Engineer: The target is a NUDIX domain-containing protein from Bacillales: MSNYIQTLRNLIGNQTLLTVGCGAIIEDDKGRILLQQRTDHSEWGIPGGLLELGETFEETVKREVCEETGLTLEDLNLFGIYSGKNGFAEYENGDKVYSVQVIFFTKNSLGI

The starting antibody Fv, with VH and VL each numbered sequentially, is: VH: QVQLQQSGAELVKPGASVKLSCKASGYITTRLNINWVRQRPEQGLEWIGWINLISGYTQYNEKFKGKATLTTDTSSSTAYMQLSRLTSEDSAVYFCARNLKDGPINYWGQGTLVTVSA VL: DIVMTQSPATLSVTPGDRVSLSCRASQSIYINVHWYQQKSHESPRLLIKYAKKLASGIPSRFSGSGSGSDFTLSINSVEPEDVGVYYCQNQDDKGFTFGAGTKLELK

A model of the two together, with the target as the first chain:
């Protein structure tokens, strides 16, 4: 949980927030893409996380992917930017967000 | 459900190092963090740090930087904590405990007693 | 650095009492506090998450409240099995911080 999001929550409580999420479609040398399974076993998704103050989208994606998978990404290319109703999420603590999703793609032969 | 099995009690001399283990079983994800928590005799809980069991990414309590080193063996789903330059102040029960990223610690191992005695 | 201050240090009670345990953060932490129970010779267990959400398997006599910097754990009718130490804990992006604990004991 970032210091920035906590600061906002201290001001607005559980009102719905607009956030920026950054993720990566990572393809290996055999054309397979990396997905990660969430703990509820019903959802699979690409690795990524929320933009922090002062980060570029690329920095966010590189940081989150490294923290979750150990991979060091190179040569990120913008895949798309997505918004609207499909960005809705409710977190375990009951907080709700609409997230703008900035998605990159890359091929990675370094690391796992 | 994820279970955490910790290594057995340790009796060590001052100045030595010890390496404790915490084996996770059950369903393991890239969002699983293994935390280490110290409890000295008759004292409260002190968070040492966490390590992501898959990526090896760590976060430390500043108080324990230089004292504790967290590592993983992904193939065996085991987290390790090495404690260095032990003194009697390091005698404690050391728990491992898990959280999912951004969630609360929700399961604890049984604890490992470390006794530092001359 | 965030400090979590618990009071009282020890609370002596009679079964059936309604009790409240206090936890205060040194700065506002929204609802990012969790409560743990540790019985003698046992590992801690999660009681309350995010200030007021009951964890799985925890009896309804336990409840939590608060937001910002002042938080309360309540037991509406203490049972003898509730003896133990209760810890509040802050969670943020830098990790976890425990309070010193409140010991609940029977008179």
């Amino acid at each position: 949980m970032s210091n920035y999001i906590q600061t906002l929550r201290n001001l607005i409580g559980n009102q719905t927030l607009l956030t920026v999420g950054c993720g990566a479609i990572i393809e290996d040398d055999k054309g397979r893409i990396l997905l990660q399974q969430r703990t509820d076993h019903s959802e699979w998704g690409i690795p990524g996380g929320l933009l922090e103050l002062g980060e570029t989208f690329e920095e966010t994606v590189k940081r989150e992917v490294c923290e979750e998978t150990g991979l060091t990404l190179e040569d990120l290319n913008l895949f798309g930017i997505y918004s609207g109703k499909n960005g809705f999420a409710e977190y375990e603590n009951g907080d709700k967000v609409y997230s703008v999703q900035v998605i990159f793609f890359t091929k990675n032969s370094l690391g796992i | 459900q994820v279970q955490l099995q910790q290594s057995g009690a340790e009796l060590v001399k001052p100045g030595a190092s010890v390496k404790l283990s915490c084996k996770a079983s059950g369903y393991i994800t890239t969002r699983l963090n293994i935390n280490w928590v110290r409890q000295r005799p008759e004292q409260g809980l002190e968070w040492i740090g966490w390590i992501n069991l898959i990526s090896g990414y760590t976060q430390y309590n500043e108080k324990f930087k230089g004292k504790a080193t967290l590592t993983t063996d992904t193939s065996s789903s085991t987290a390790y904590m090495q404690l260095s330059r032990l003194t009697s102040e390091d005698s404690a029960v050391y728990f491992c405990a898990r959280n999912l990223k951004d969630g609360p610690i929700n399961y604890w191992g049984q604890g490992t007693l470390v006794t530092v005695s001359a | 650095d965030i400090v979590m201050t618990q009071s009282p240090a020890t609370l002596s009670v009679t079964p059936g009492d309604r009790v409240s345990l206090s936890c205060r953060a040194s700065q506002s932490i929204y609802i990012n506090v969790h409560w743990y129970q540790q019985k003698s010779h046992e590992s801690p267990r999660l009681l309350i998450k995010y200030a007021k959400k009951l964890a799985s398997g925890i009896p309804s006599r336990f409840s939590g409240s608060g937001s910002g910097s002042d938080f309360t754990l309540s037991i509406n009718s203490v049972e003898p099995e509730d003896v133990g130490v209760y810890y509040c804990q802050n969670q943020d992006d830098k990790g976890f911080t425990f309070g010193a604990g409140t010991k609940l004991e029977l008179k």

Analyst: Every structure and binding outcome here is a computed prediction, with no measurement behind it.

Engineer: With the starting design as the template, what do VH Y57F and VL S28R do?

Analyst: The candidate ranks lower. VH Phe57 rests against target Glu67 as tyrosine does, but VL Arg28 loses serine's hydrogen bond to target Asn10, perhaps because it is too long. VH Tyr27 also loses its hydrogen bond to target Gln37.

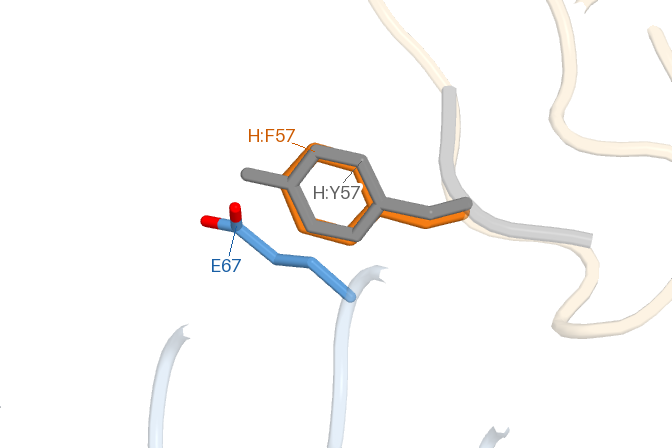
VH Y57F beside target Glu67, with the old side chain gray, the new one orange and target residues blue. In every panel, a dashed line is a polar contact in that particular model; some don't hold up in repeat predictions, and the text doesn't count them.

Engineer: What about VH Y27T with VL Y50F?

Analyst: Predicted binding is about unchanged, so the template stays. The shorter VH Thr27 gives up a hydrogen bond and packing with target Gln37, though VH Thr29 gains contact there. VL Phe50 still lies against target Glu92 and Asn93, suggesting that the ring suffices for that contact.

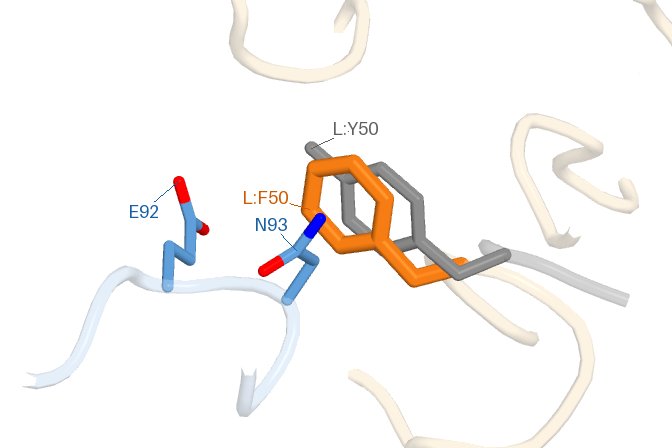
VL Y50F beside target Glu92 and Asn93.

Engineer: And VL Y30T with VL K49I?

Analyst: This candidate underperforms badly in silico. In the template, VL Tyr30 packs against target Arg9, Gly13 and Asp95 and hydrogen-bonds to Asp95, while framework VL Lys49 forms a salt bridge with target Glu92. Losing either the ring or the charge could matter, but no reliable pose emerges.

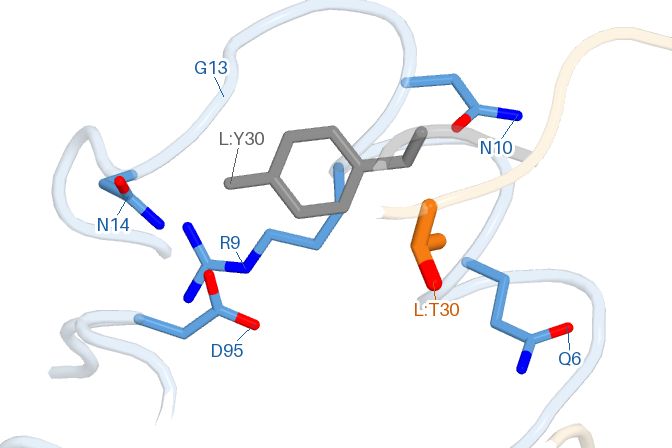
VL Y30T with target Arg9, Asn10, Gly13 and Asp95.

Engineer: How do VH K101N and VL Y30K fare?

Analyst: They rank far lower. Neutral asparagine cannot reproduce the salt bridges from VH Lys101, in CDR-H3, to target Glu64 and Glu68, and the VL Tyr30 ring is gone again. The new contacts are too uncertain to describe.

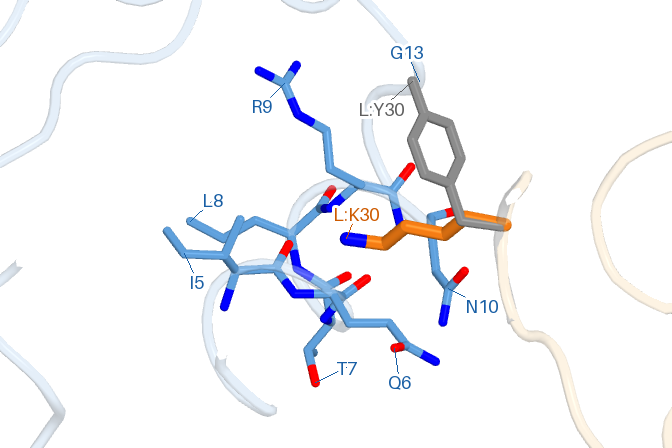
VL Y30K, laid onto the template's pose, near target Arg9, Asn10 and Gly13.

Engineer: What happens with VH Y57F and VH L100I?

Analyst: Predicted binding is improved, and this becomes the template. VH Phe57 keeps the contact with target Glu67. VH Ile100 only grazes target Arg38, Thr39 and Asp40, whereas leucine packs against Thr39. Elsewhere, VH Arg31 and Lys101 gain packing with target Glu68, and VH Asp102 with target Met1. The loops may settle better, though neither substitution can take sole credit.

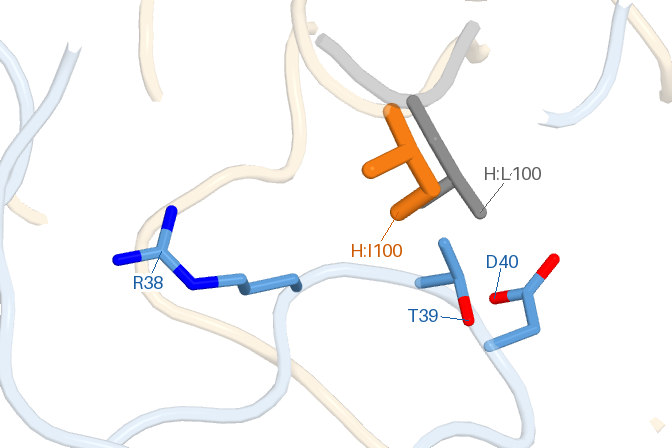
VH L100I beside target Arg38, Thr39 and Asp40.

Engineer: What do VH F57K and VL S28L do to that template?

Analyst: They are expected to hurt considerably. VH Lys57 hardly reaches target Glu67, where the ring packs, and nearby VH Ser55 loses its hydrogen bond to that residue's backbone. Nonpolar VL Leu28 loses serine's hydrogen bonds to target Asn10.

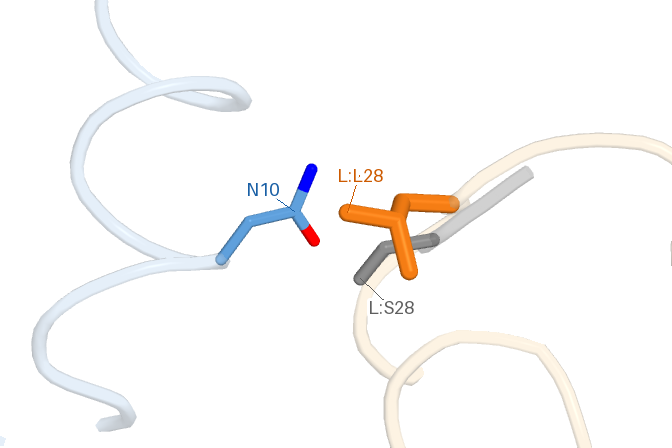
VL S28L beside target Asn10.

Engineer: How about VH I100E with VL D92Y?

Analyst: The pair ranks lower. Both turn glancing contacts into hydrogen bonds, VH Glu100 with target Thr39 and VL Tyr92 with target Gln6 and Asn10. However, VH Arg98 loses its salt bridge to target Asp40, and VH Arg31 loses contacts with target Arg38 and Glu68. An extra negative charge near Asp40 may unsettle that network.

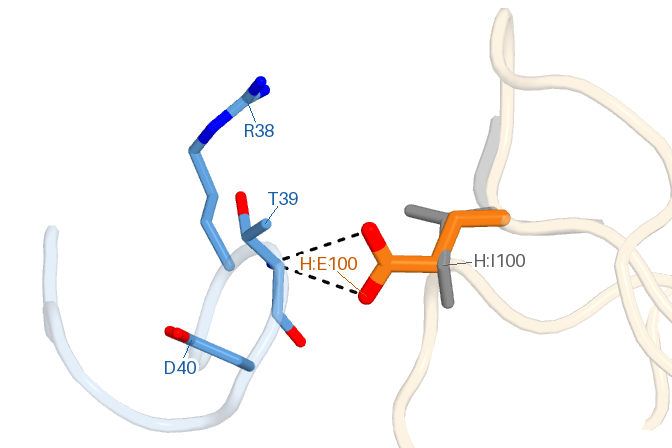
VH I100E beside target Arg38, Thr39 and Asp40.

Engineer: And VH F57Y with VH D102K?

Analyst: Predicted binding is reduced. The restored VH Tyr57 still meets target Glu67, but VH Lys102 finds no stable partner, losing aspartate's packing and hydrogen bond with target Met1. That loss is a plausible cause, though it is not isolated.

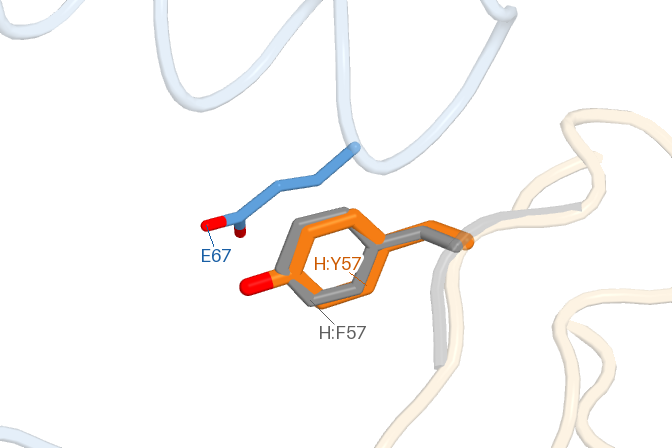
VH F57Y beside target Glu67.

Engineer: What comes of VH K101R and VH P104Y?

Analyst: The candidate ranks far lower and cannot be placed reliably on the target. In the template, VH Lys101 bridges target Glu64, Glu67 and Glu68, while VH Pro104 just brushes target Glu92. Arginine keeps the charge, so its bulkier tip or a loop reshaped without proline may be responsible.

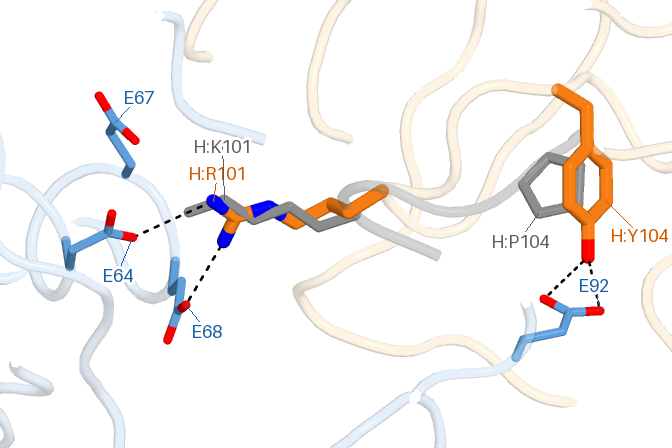
VH K101R and P104Y with target Glu64, Glu67, Glu68 and Glu92.

Engineer: What about VL I29F with VL Y30R?

Analyst: Predicted binding is sharply reduced, with no dependable pose. VL Ile29 only skims target Asn10, but a larger residue could distort CDR-L1. Arginine might seem suited to target Asp95, yet it replaces a ring that also lies against the positively charged target Arg9.

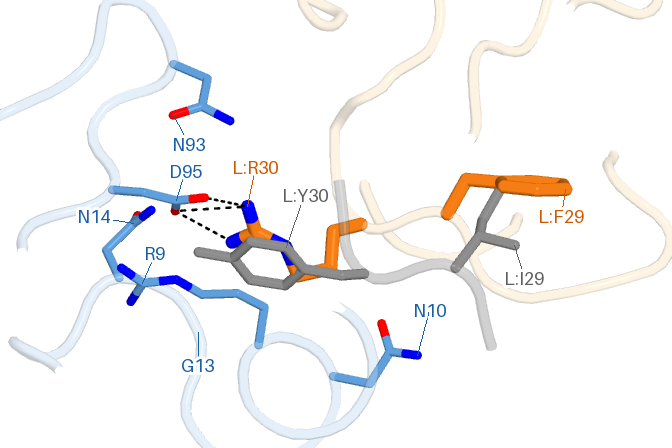
VL I29F and Y30R near target Arg9, Asn10, Gly13 and Asp95.

Engineer: How do VH R98K and VL I31N compare with the template?

Analyst: They underperform by a wide margin in silico. VH Lys98 retains the salt bridge to target Asp40, and VL Asn31 trades packing against target Asn93 for a hydrogen bond to its backbone. VL Asn32 loses contact with target Met1, but these modest changes do not explain so large a drop.

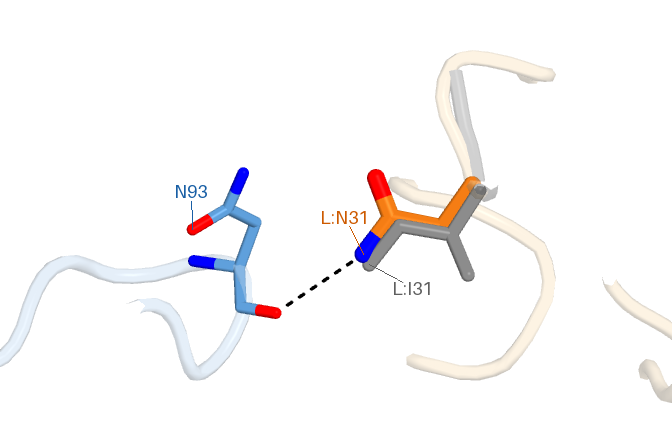
VL I31N beside target Asn93.

Engineer: And VH R31K with VL D93S?

Analyst: This pair is expected to hurt. VH Lys31 keeps the salt bridge to target Glu68 but lacks arginine's packing against target Gln36, Arg38 and Glu68 and its hydrogen bond to the Arg38 backbone. VL Ser93 gains a hydrogen bond to target Asn3, apparently too little to compensate.

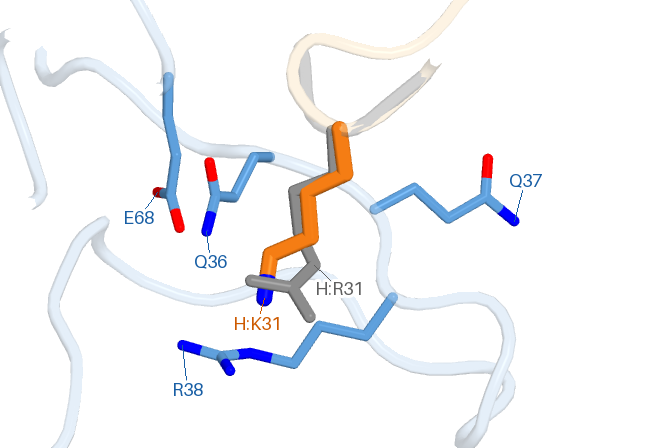
VH R31K with target Gln36, Gln37, Arg38 and Glu68.

Engineer: What do VH Y27N and VL D93H give?

Analyst: This candidate outperforms the template in silico and replaces it. VH Asn27 exchanges tyrosine's packing against target Gln37 and Trp44 for a hydrogen bond to Gln37. VL His93 lies against target Asn3, which aspartate scarcely reaches. The amide, the new ring or both may account for the gain.

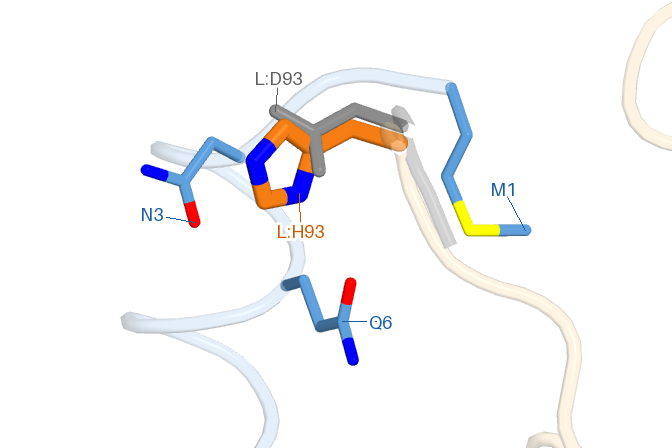
VL D93H beside target Met1, Asn3 and Gln6.

Engineer: How about VH I100D with VL S28V?

Analyst: It ranks far lower. VH Asp100 hydrogen-bonds to target Thr39 but puts a like charge beside target Asp40, where isoleucine now packs. As with glutamate here, the VH Arg98 salt bridge and some VH Arg31 contacts disappear. VL Val28 keeps the backbone hydrogen bond to target Asn10 but cannot make serine's side-chain one.

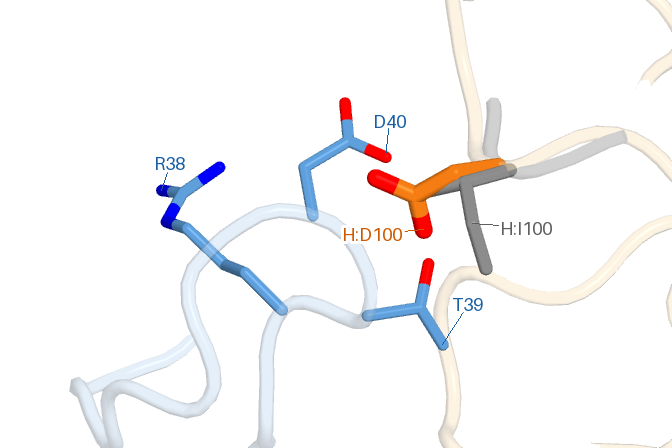
VH I100D beside target Arg38, Thr39 and Asp40.

Engineer: And VH D102V with VH G103A?

Analyst: Predicted binding is greatly reduced. VH Val102 still touches target Met1 but loses the hydrogen bond to its backbone. VH Ala103, like glycine, makes no lasting contact, though it may restrict the loop. VH Arg31 and Lys101 also lose packing against target Glu68.

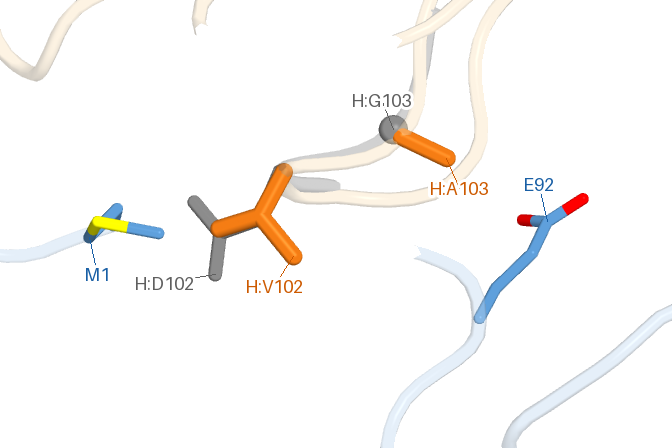
VH D102V and G103A with target Met1 and Glu92.

Engineer: Which design is best overall?

Analyst: The one carrying VH Y27N, Y57F and L100I with VL D93H. It ranks far above the start, with moderate confidence in its predicted interface. Its sequence is: VH: QVQLQQSGAELVKPGASVKLSCKASGNITTRLNINWVRQRPEQGLEWIGWINLISGFTQYNEKFKGKATLTTDTSSSTAYMQLSRLTSEDSAVYFCARNIKDGPINYWGQGTLVTVSA VL: DIVMTQSPATLSVTPGDRVSLSCRASQSIYINVHWYQQKSHESPRLLIKYAKKLASGIPSRFSGSGSGSDFTLSINSVEPEDVGVYYCQNQDHKGFTFGAGTKLELK

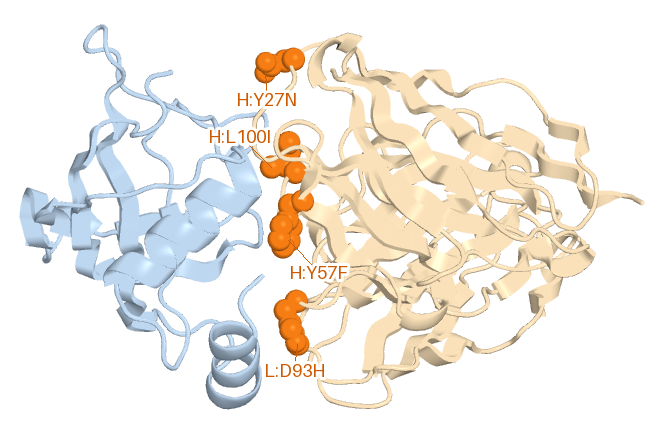
The final complex, with the target pale blue, the binder pale orange and side chains that differ from the start as orange spheres.

Engineer: What does this target want from a binder?

Analyst: The predictions favor positive side chains facing its acidic residues: VH Lys101 and Arg31 at the target helix bearing Glu64, Glu67 and Glu68, VH Arg98 at target Asp40, and VL Lys49 at target Glu92. They favor rings for packing, notably VL Tyr30 at target Arg9 and Asp95, along with VH Phe57, VL Tyr50 and VL His93. Short polar residues supply hydrogen bonds, with VL Ser28, VH Asp102 and VH Asn27 reaching target Asn10, Met1 and Gln37 respectively. VH position 100 appears to suit a nonpolar residue.

Because the substitutions come in pairs, each preference is an inference. Still, the predictions argue against acids at VH 100, against replacing VL Tyr30, VL Ser28 or VH Asp102, and against assuming that lysine and arginine are interchangeable.